# Reading a Nanobody's Grip on the Ribonuclease P Protein

## How the starting design sits

Our target is the ribonuclease P protein component from Alphaproteobacteria, the protein partner of an RNA that trims precursor tRNAs. Everything said here about structure and binding is inferred by computation; none of it was observed in an experiment.

The target's sequence: MIQRLKTRRQFLRVAAENRKWAAPGIVLQAAPQPSDDRTGDNGPRYGLTVSKRVGNAVTRNRARRRLRAVAEEILPTIASTEYDYVLIGRKGTPSRDFSALRKDLKTGLEKLGALRELNNDNDAPDRAH

The binder is a nanobody, a single antibody domain that reaches its target with three loops. Its residues are numbered sequentially along the chain.

The starting design: QVQLVESGGSLVQPGGSLRLSCAASGRTSNINSMGWFRQAPGKEREFVAAISLFLGDTNYADSAKGRFTLSRDNTKNTVYLQMNSLKPDDTAVYYCAASPLVFFGDDTEWYQYWGQGTQVTVSS

The predicted pose of the binder on its target:
């Protein structure tokens, strides 16, 4: 389980970076982790927001559970550890096919330049001769 | 920085209508939501309405629903508050606010930029 952003200050800091992508089931935001709040050994962190426009409390809770599930599956495996992320629910989040939510998040990471990269040449495999 | 300038505040009779405008200038690419708050004498600033400029969604306080309509000019960084069926209780200084959030909050702490306010007075 990866670390969560919880405070209003953290959400506002990520928003102020203005690095965002809107997919049908997820709006993704990213910002570099602050140097005085860095937990680099713990990897990426993320927050969730689902507005009242998504639906009633039951619908919003479903959206939160689905966003949490996709974030916990995908962020630890492919997301750059230098960033904090915010996933924002949309009207379609509660009902969108789950594999499409996965693609939404992966596409968002690609569009924001936040995919994890190989760290050095020593880890790169040799190509076939 | 972002500058917000309100206009349109006036004296109006009960039942009347008024249209407020808020123009944003400066580094407006950092703004993803805008809203209106109001403050009557001796009271705290309270939420009226907000719009996500990125997503297009709007939200209204209960006191504004059905009477006020928030809109934007797609070609300018300007939002409008159309206020109908005005009541004496609507008398306040109305403030425009802006935020980097792509969604909107109904609390002043979510907004980083504020205008200087425009007075609305509803009186016979």
């Amino acid at each position: 389980m990866i670390q969560r952003l919880k405070t209003r200050r953290q959400f506002l800091r990520v928003a102020a970076e203005n690095r965002k992508w809107a997919a049908p089931g997820i709006v993704l935001q990213a910002a570099p982790q602050p140097s005085d709040d860095r937990t680099g050994d713990n990897g990426p962190r993320y927050g969730l927001t689902v507005s009242k426009r998504v639906g009633n409390a039951v619908t919003r809770n479903r959206a939160r559970r689905r966003l949490r599930a996709v974030a916990e599956e995908i962020l630890p495996t492919i997301a750059s550890t230098e960033y904090d992320y915010v996933l924002i629910g949309r009207k379609g989040t509660p009902s969108r096919d789950f594999s499409a939510l996965r693609k939404d998040l992966k596409t968002g990471l690609e569009k924001l330049g936040a995919l994890r990269e190989l760290n050095n040449d020593n880890d790169a495999p040799d190509r076939a001769h | 920085q972002v500058q917000l300038v309100e206009s349109g505040g006036s004296l109006v009779q009960p039942g009347g209508s008024l249209r407020l405008s808020c123009a944003a200038s400066g580094r407006t690419s950092n703004i993803n939501s805008m809203g209106w708050f109001r403050q009557a004498p001796g009271k705290e600033r309270e939420f009226v309405a907000a719009i996500s400029l990125f997503l297009g969604d709007t939200n209204y306080a209960d006191s504004a629903k059905g009477r006020f309509t928030l809109s934007r000019d797609n070609t300018k960084n300007t939002v409008y508050l159309q206020m109908n069926s005005l009541k004496p209780d609507d008398t306040a200084v109305y403030y425009c606010a802006a935020s980097p959030l792509v969604f909107f909050g109904d609390d002043t702490e979510w907004y980083q930029y504020w205008g200087q306010g425009t007075q609305v007075t509803v009186s016979s």

Picture the third loop doing most of the work. In the model, P100 rests against A15 and A16 of a target helix, and L101 and W110 reach L12 on that helix. W110 also lies against R8, where D107 and E109 both form salt bridges. V102 turns to the strands, touching K20, Q29 and I88, while F103 meets T49. In the second loop, F54 covers K20, A22 and V27, and D57 sits against R53. The first loop holds N18 twice, through the backbone of S29 and the side chain of N32.

## The third loop, between helix and strands

True or false: relative to the starting design, P100V+V102P in the third loop would favor binding to the target? False; the mutant is predicted to bind less well, and the starting design stays the best design so far. P100 had lain against the A15 and A16 helix, and V102 against K20, Q29 and I88. The model finds no dependable position for either replacement, so the contacts can't say which swap matters more.

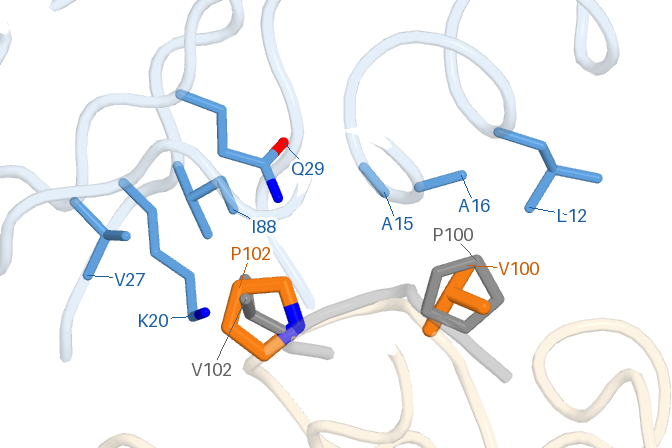
P100V+V102P, with the old side chains in gray, the new ones in orange and target residues including A15, A16, K20 and I88 in blue. In every panel, a dashed line is a polar contact in that particular model; the text follows the consensus of the predictions, so the two can differ.

If you tried D106E, further along the same loop, what outcome for binding would you anticipate? An improvement, by prediction, and E106 is carried forward. D106 hardly reached the target's K52; E106 forms a salt bridge with it. The charge is unchanged, so the likely reason is the longer side chain. Elsewhere W110 gains F11, while F54 loses V27.

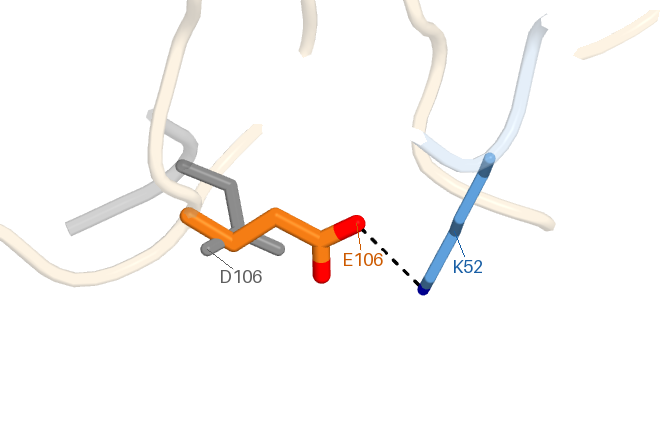
D106E beside the target's K52.

## The first and second loops join in

Is the N32G+F103D mutant, changed in the first and third loops, worse at binding the target than the best design so far? Yes, far worse, the prediction says, so neither swap is kept. N32 had a hydrogen bond to N18, and F103 lay against T49. Neither new residue is placed reliably. Glycine has no side chain with which to replace the N32 bond, which may be part of the loss, but the pair doesn't separate the two effects.

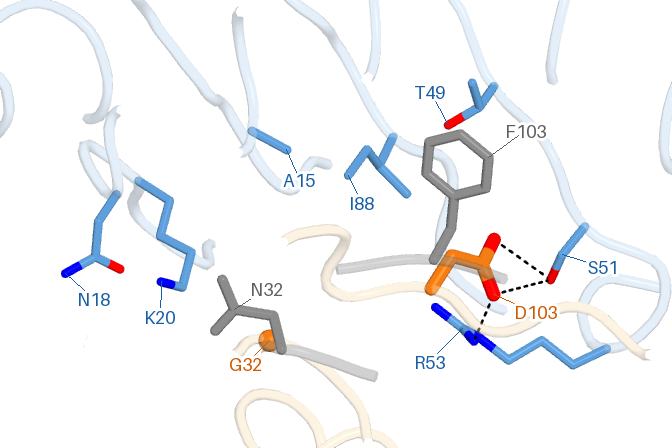
N32G+F103D, with target residues including N18, K20, T49 and I88.

True or false: L55G+Q112I, one swap in the second loop and one late in the third, would favor binding? False; a large decline is predicted, and the best design so far is unchanged. L55 had covered V27, and Q112 had touched L12. The new contacts can't be read with any confidence. Glycine surely gives up the greasy surface that L55 offered V27, a plausible cost, though the share owed to Q112I remains unknown.

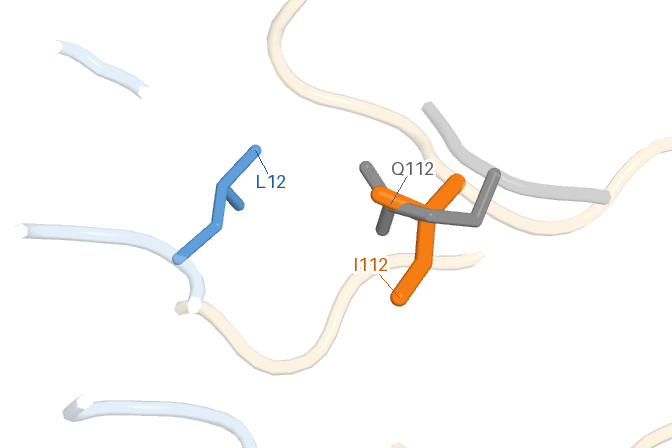
Q112I beside the target's L12.

What would you anticipate from F54H+L101V, again spanning the second and third loops? A steep decline, according to the model, and both swaps are dropped. F54 had been lying over K20 and A22, and L101 against L12. Histidine is more polar than phenylalanine, and valine is smaller than leucine, so poorer greasy contact is a fair inference. The mutant's own contacts are too uncertain to confirm it, or to divide the blame.

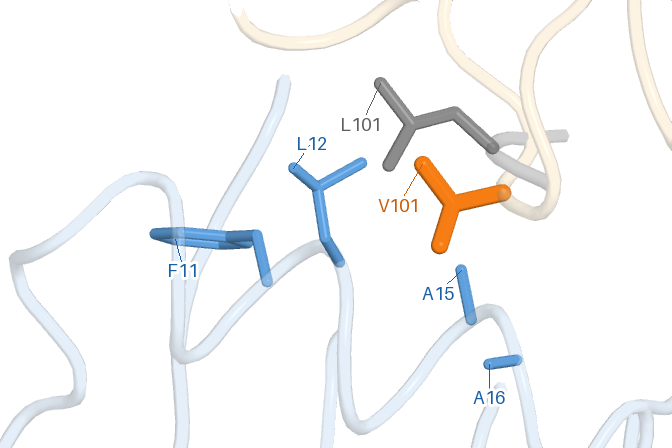
L101V laid onto the earlier design's pose, near the target's F11, L12, A15 and A16.

Is the F103E+Q112L mutant worse at binding than the best design so far? No, it is predicted to be better, and both swaps are carried forward. The reason is harder to see. F103 had touched T49; E103 lies against I88 instead. L112 has only a slight contact with L12, where Q112 had a fuller one. N32 adds a hydrogen bond to K20. These changes don't clearly explain the gain, and the pair doesn't tell us which swap brings it.

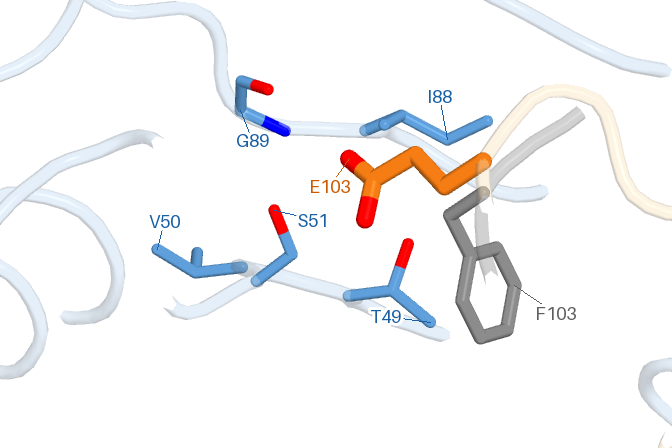
F103E near the target's T49, V50, S51, G89 and I88.

## Along the third loop, from S99 to E109

True or false: E109D would favor binding to the target? False; it is predicted to weaken binding severely, and E109 stays. This residue both lies against R8 and forms a salt bridge with it. Aspartate carries the same negative charge on a shorter side chain, so lost reach is the likely problem, although the model gives no trustworthy position for D109. With only one swap made, the predicted loss belongs to this position.

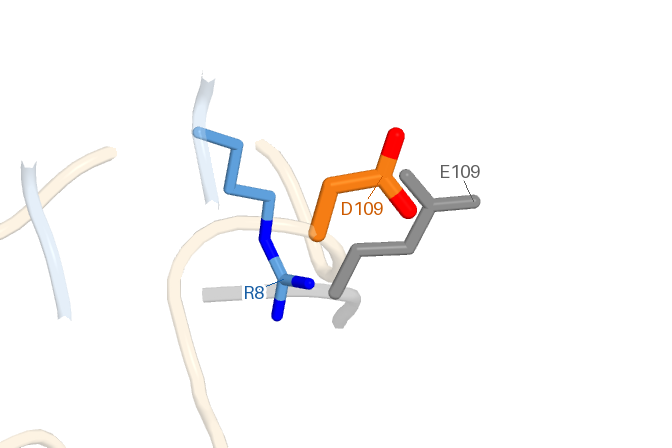
E109D beside the target's R8.

If you tried S99Q+E103K in the binder, what would you anticipate? Another large decline, by prediction, so S99 and E103 remain. S99 had only grazed L12, while E103 lay against I88. Lysine reverses the charge at 103, and the target surface nearby includes K20, K52 and R53, so repulsion is possible. But glutamine is also bulkier than serine, the new contacts are unreliable, and the two swaps can't be separated.

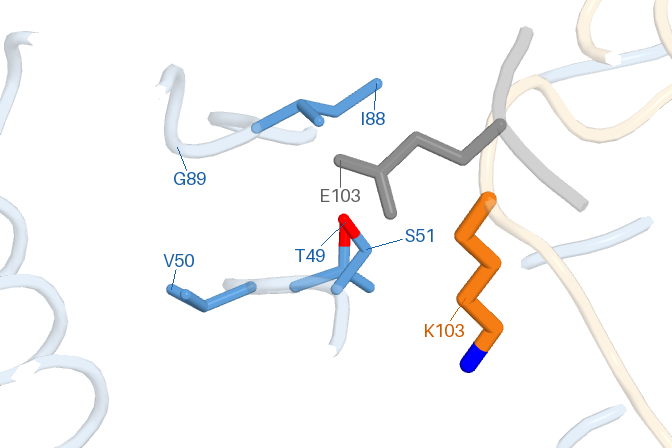
E103K near the target's T49, V50, S51, G89 and I88.

Is V102P, now on its own, worse than the best design so far? Yes, much worse in the prediction, and V102 is retained. The valine had been touching K20 and I88; the proline has no clear placement. Proline restricts the backbone in a way valine doesn't, which may disturb how this part of the loop lies. Here no second swap shares the responsibility.

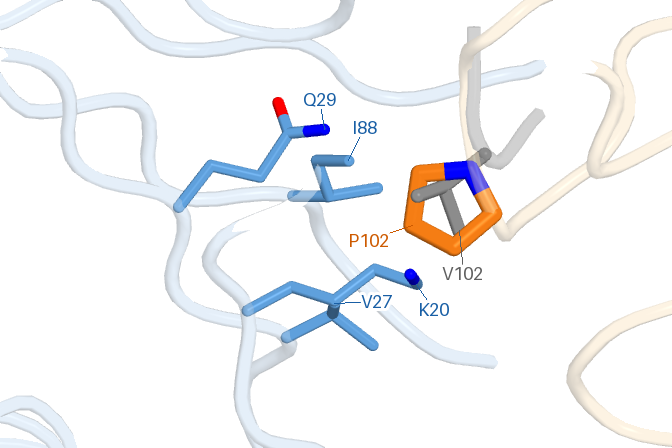
V102P among the target's K20, V27, Q29 and I88.

True or false: S99T+F104P would favor binding? True, the model predicts, and both swaps join the best design so far. Yet look at the contacts. T99 grazes L12 just as S99 did, and P104 has no lasting contact where F104 had lain against R53. On paper the interface has lost something. The contacts don't explain the improvement, and neither swap can claim it alone.

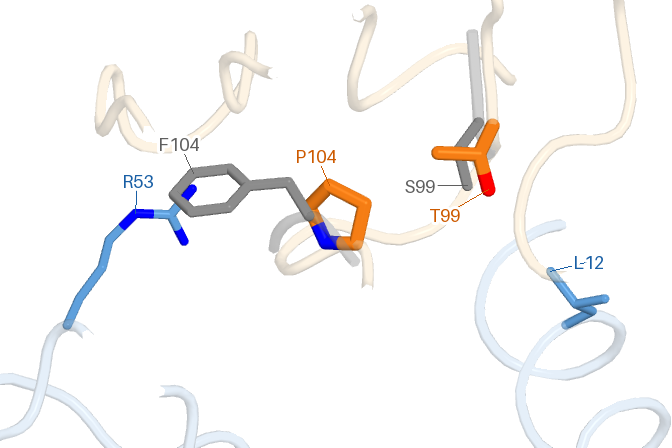
S99T+F104P near the target's L12 and R53.

## Where the first loop meets the helix

What would you anticipate from S33V+P100V, which pairs a first-loop swap with one in the third? An improvement is predicted, and both are carried forward. V33, like S33, has no steady contact with the target. V100 keeps A15 and A16 but gives up L12. Around them, N30 gains a hydrogen bond to the backbone of A16 and a contact with N18, and N59 reaches R53. Against that, N32 loses its bond to K20, V102 loses I88, and E106 loses its salt bridge with K52. The new N30 contacts may help, but this is a trade, and the credit stays shared.

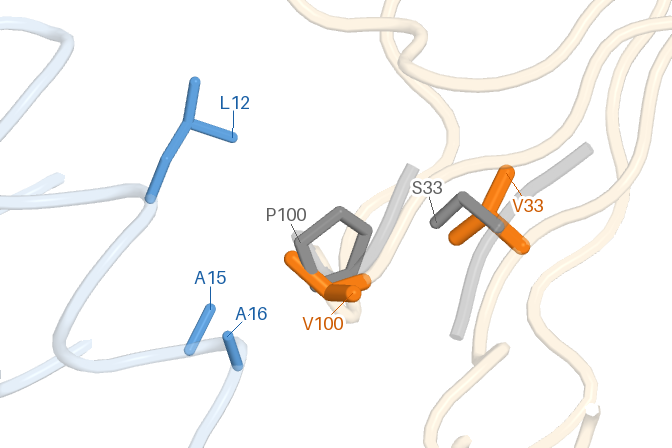
S33V+P100V near the target's L12, A15 and A16.

Is the V100P+E103I mutant worse than the best design so far? Yes, it is predicted to be worse, and V100 and E103 stay. P100 recovers L12 while holding A15 and A16, so contact there actually grows. At 103, isoleucine still touches I88 but loses the hydrogen bond E103 had made to S51, as its side chain cannot form one. N32 regains K20, while N30 loses both A16 and N18. The lost hydrogen bonds may outweigh the gains, though the pair leaves the cause open.

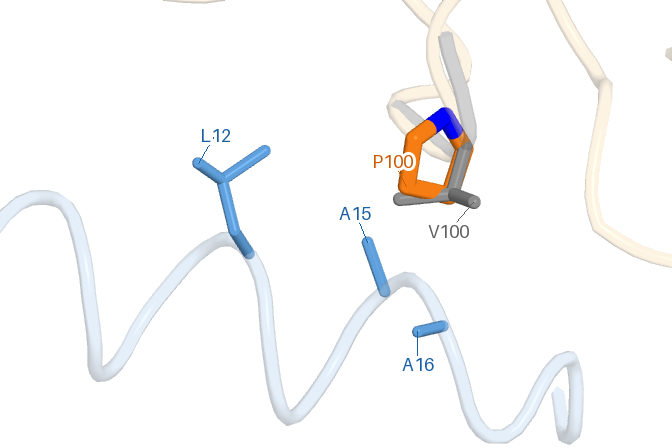
V100P near the target's L12, A15 and A16.

True or false: S52D+L53F, side by side in the second loop, would favor binding? False; a large loss is predicted, and the best design so far stands. Neither residue has steady contact with the target, before or after. Still, S29 and N32 lose their hydrogen bonds to N18, and E109 loses its salt bridge with R8. N30 bonds to N18, F54 meets W21 and V102 meets I88, but these gains don't make up the difference. The losses fit the decline; how the two swaps cause them isn't shown.

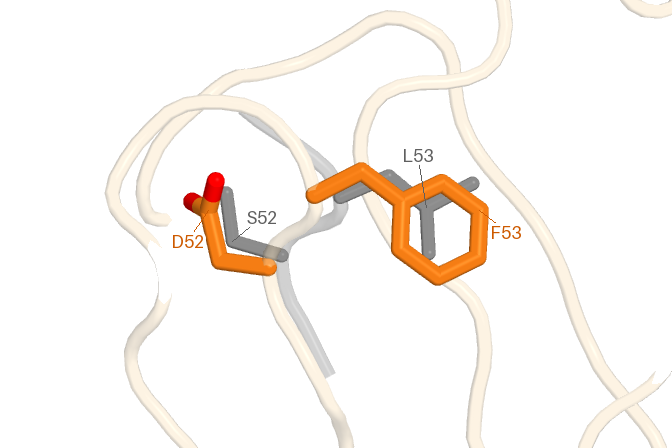
S52D+L53F in the second loop, with no target residue close enough to be drawn.

## Strand, helix and the turn at N18

If you tried V102P in this newer background, what would you anticipate? A large decline, the model says, so valine stays. This time the proline is placed: it touches Q29 and I88, whereas V102 had touched K20. Fewer contacts can't be the explanation. Proline's restricted backbone remains a reasonable inference, but not a demonstrated one.

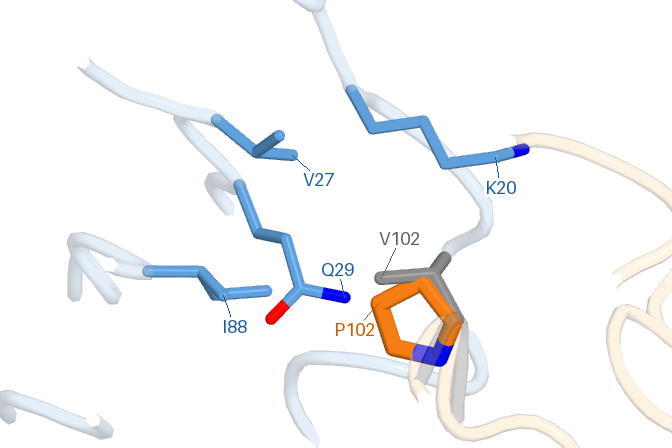
V102P among the target's K20, V27, Q29 and I88.

Is W110Y worse at binding than the best design so far? Yes, it is predicted to be worse, and the tryptophan is kept. W110 lies against R8, F11 and L12; Y110 keeps R8 and L12 but loses F11. Tyrosine is aromatic too, but smaller, so lost surface is the likely cost. A new hydrogen bond from N30 to N18 doesn't rescue the mutant.

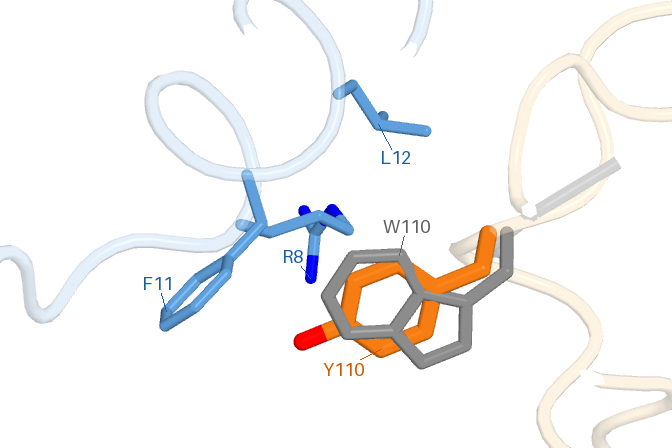
W110Y near the target's R8, F11 and L12.

True or false: N32T would favor binding? False; weaker binding is predicted, and N32 remains. Its hydrogen bond to N18 disappears, leaving T32 only grazing N18 and K20. L55 also loses V27, and E103 loses its bond to S51. Threonine is polar, but it is shorter and lacks asparagine's amide, which may be why it cannot stand in.

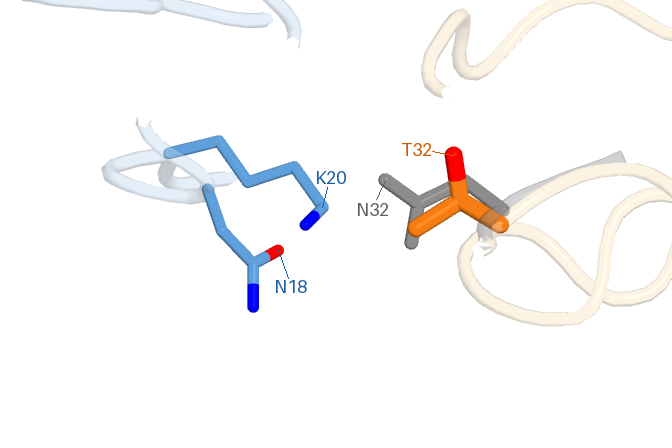
N32T near the target's N18 and K20.

## The design that remains

The overall best is therefore the design that took in S33V+P100V, which also carries D106E, F103E+Q112L and S99T+F104P. It is predicted to bind far better than the starting design, and its modelled interface is confident.

The final design: QVQLVESGGSLVQPGGSLRLSCAASGRTSNINVMGWFRQAPGKEREFVAAISLFLGDTNYADSAKGRFTLSRDNTKNTVYLQMNSLKPDDTAVYYCAATVLVEPGEDTEWYLYWGQGTQVTVSS

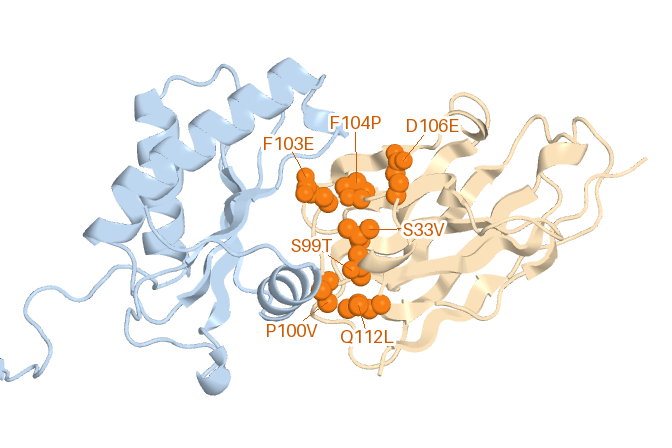
The whole final complex, with the target in pale blue, the binder in pale orange and the side chains that differ from the start as orange spheres.

## What this target wants from a binder

The predictions favor a long acid at 109 to meet R8, and a broad aromatic at 110 to cover R8, F11 and L12. They favor asparagine at 32 for the hydrogen bond to N18, and valine rather than proline at 102. Each of these rests on a swap tried alone.

Other lessons need more caution. Greasy side chains at 54, 55 and 101 suit K20, A22, V27 and L12 in the model, but their replacements were tested only in pairs. Glutamate at 103 came in with a gain, while aspartate, lysine and isoleucine there all appeared in losing pairs. Leucine at 112 arrived in a winning pair and isoleucine in a losing one. Valine at 100 appeared in both kinds, so its own value is unsettled. Glutamate at 106 helped alone, yet its salt bridge is absent from the final model.

What should you avoid? Proline at 102, a shortened acid at 109, and the loss of asparagine at 32. Be careful, too, with residues that don't touch the target: changing 52 and 53 together was predicted to be costly.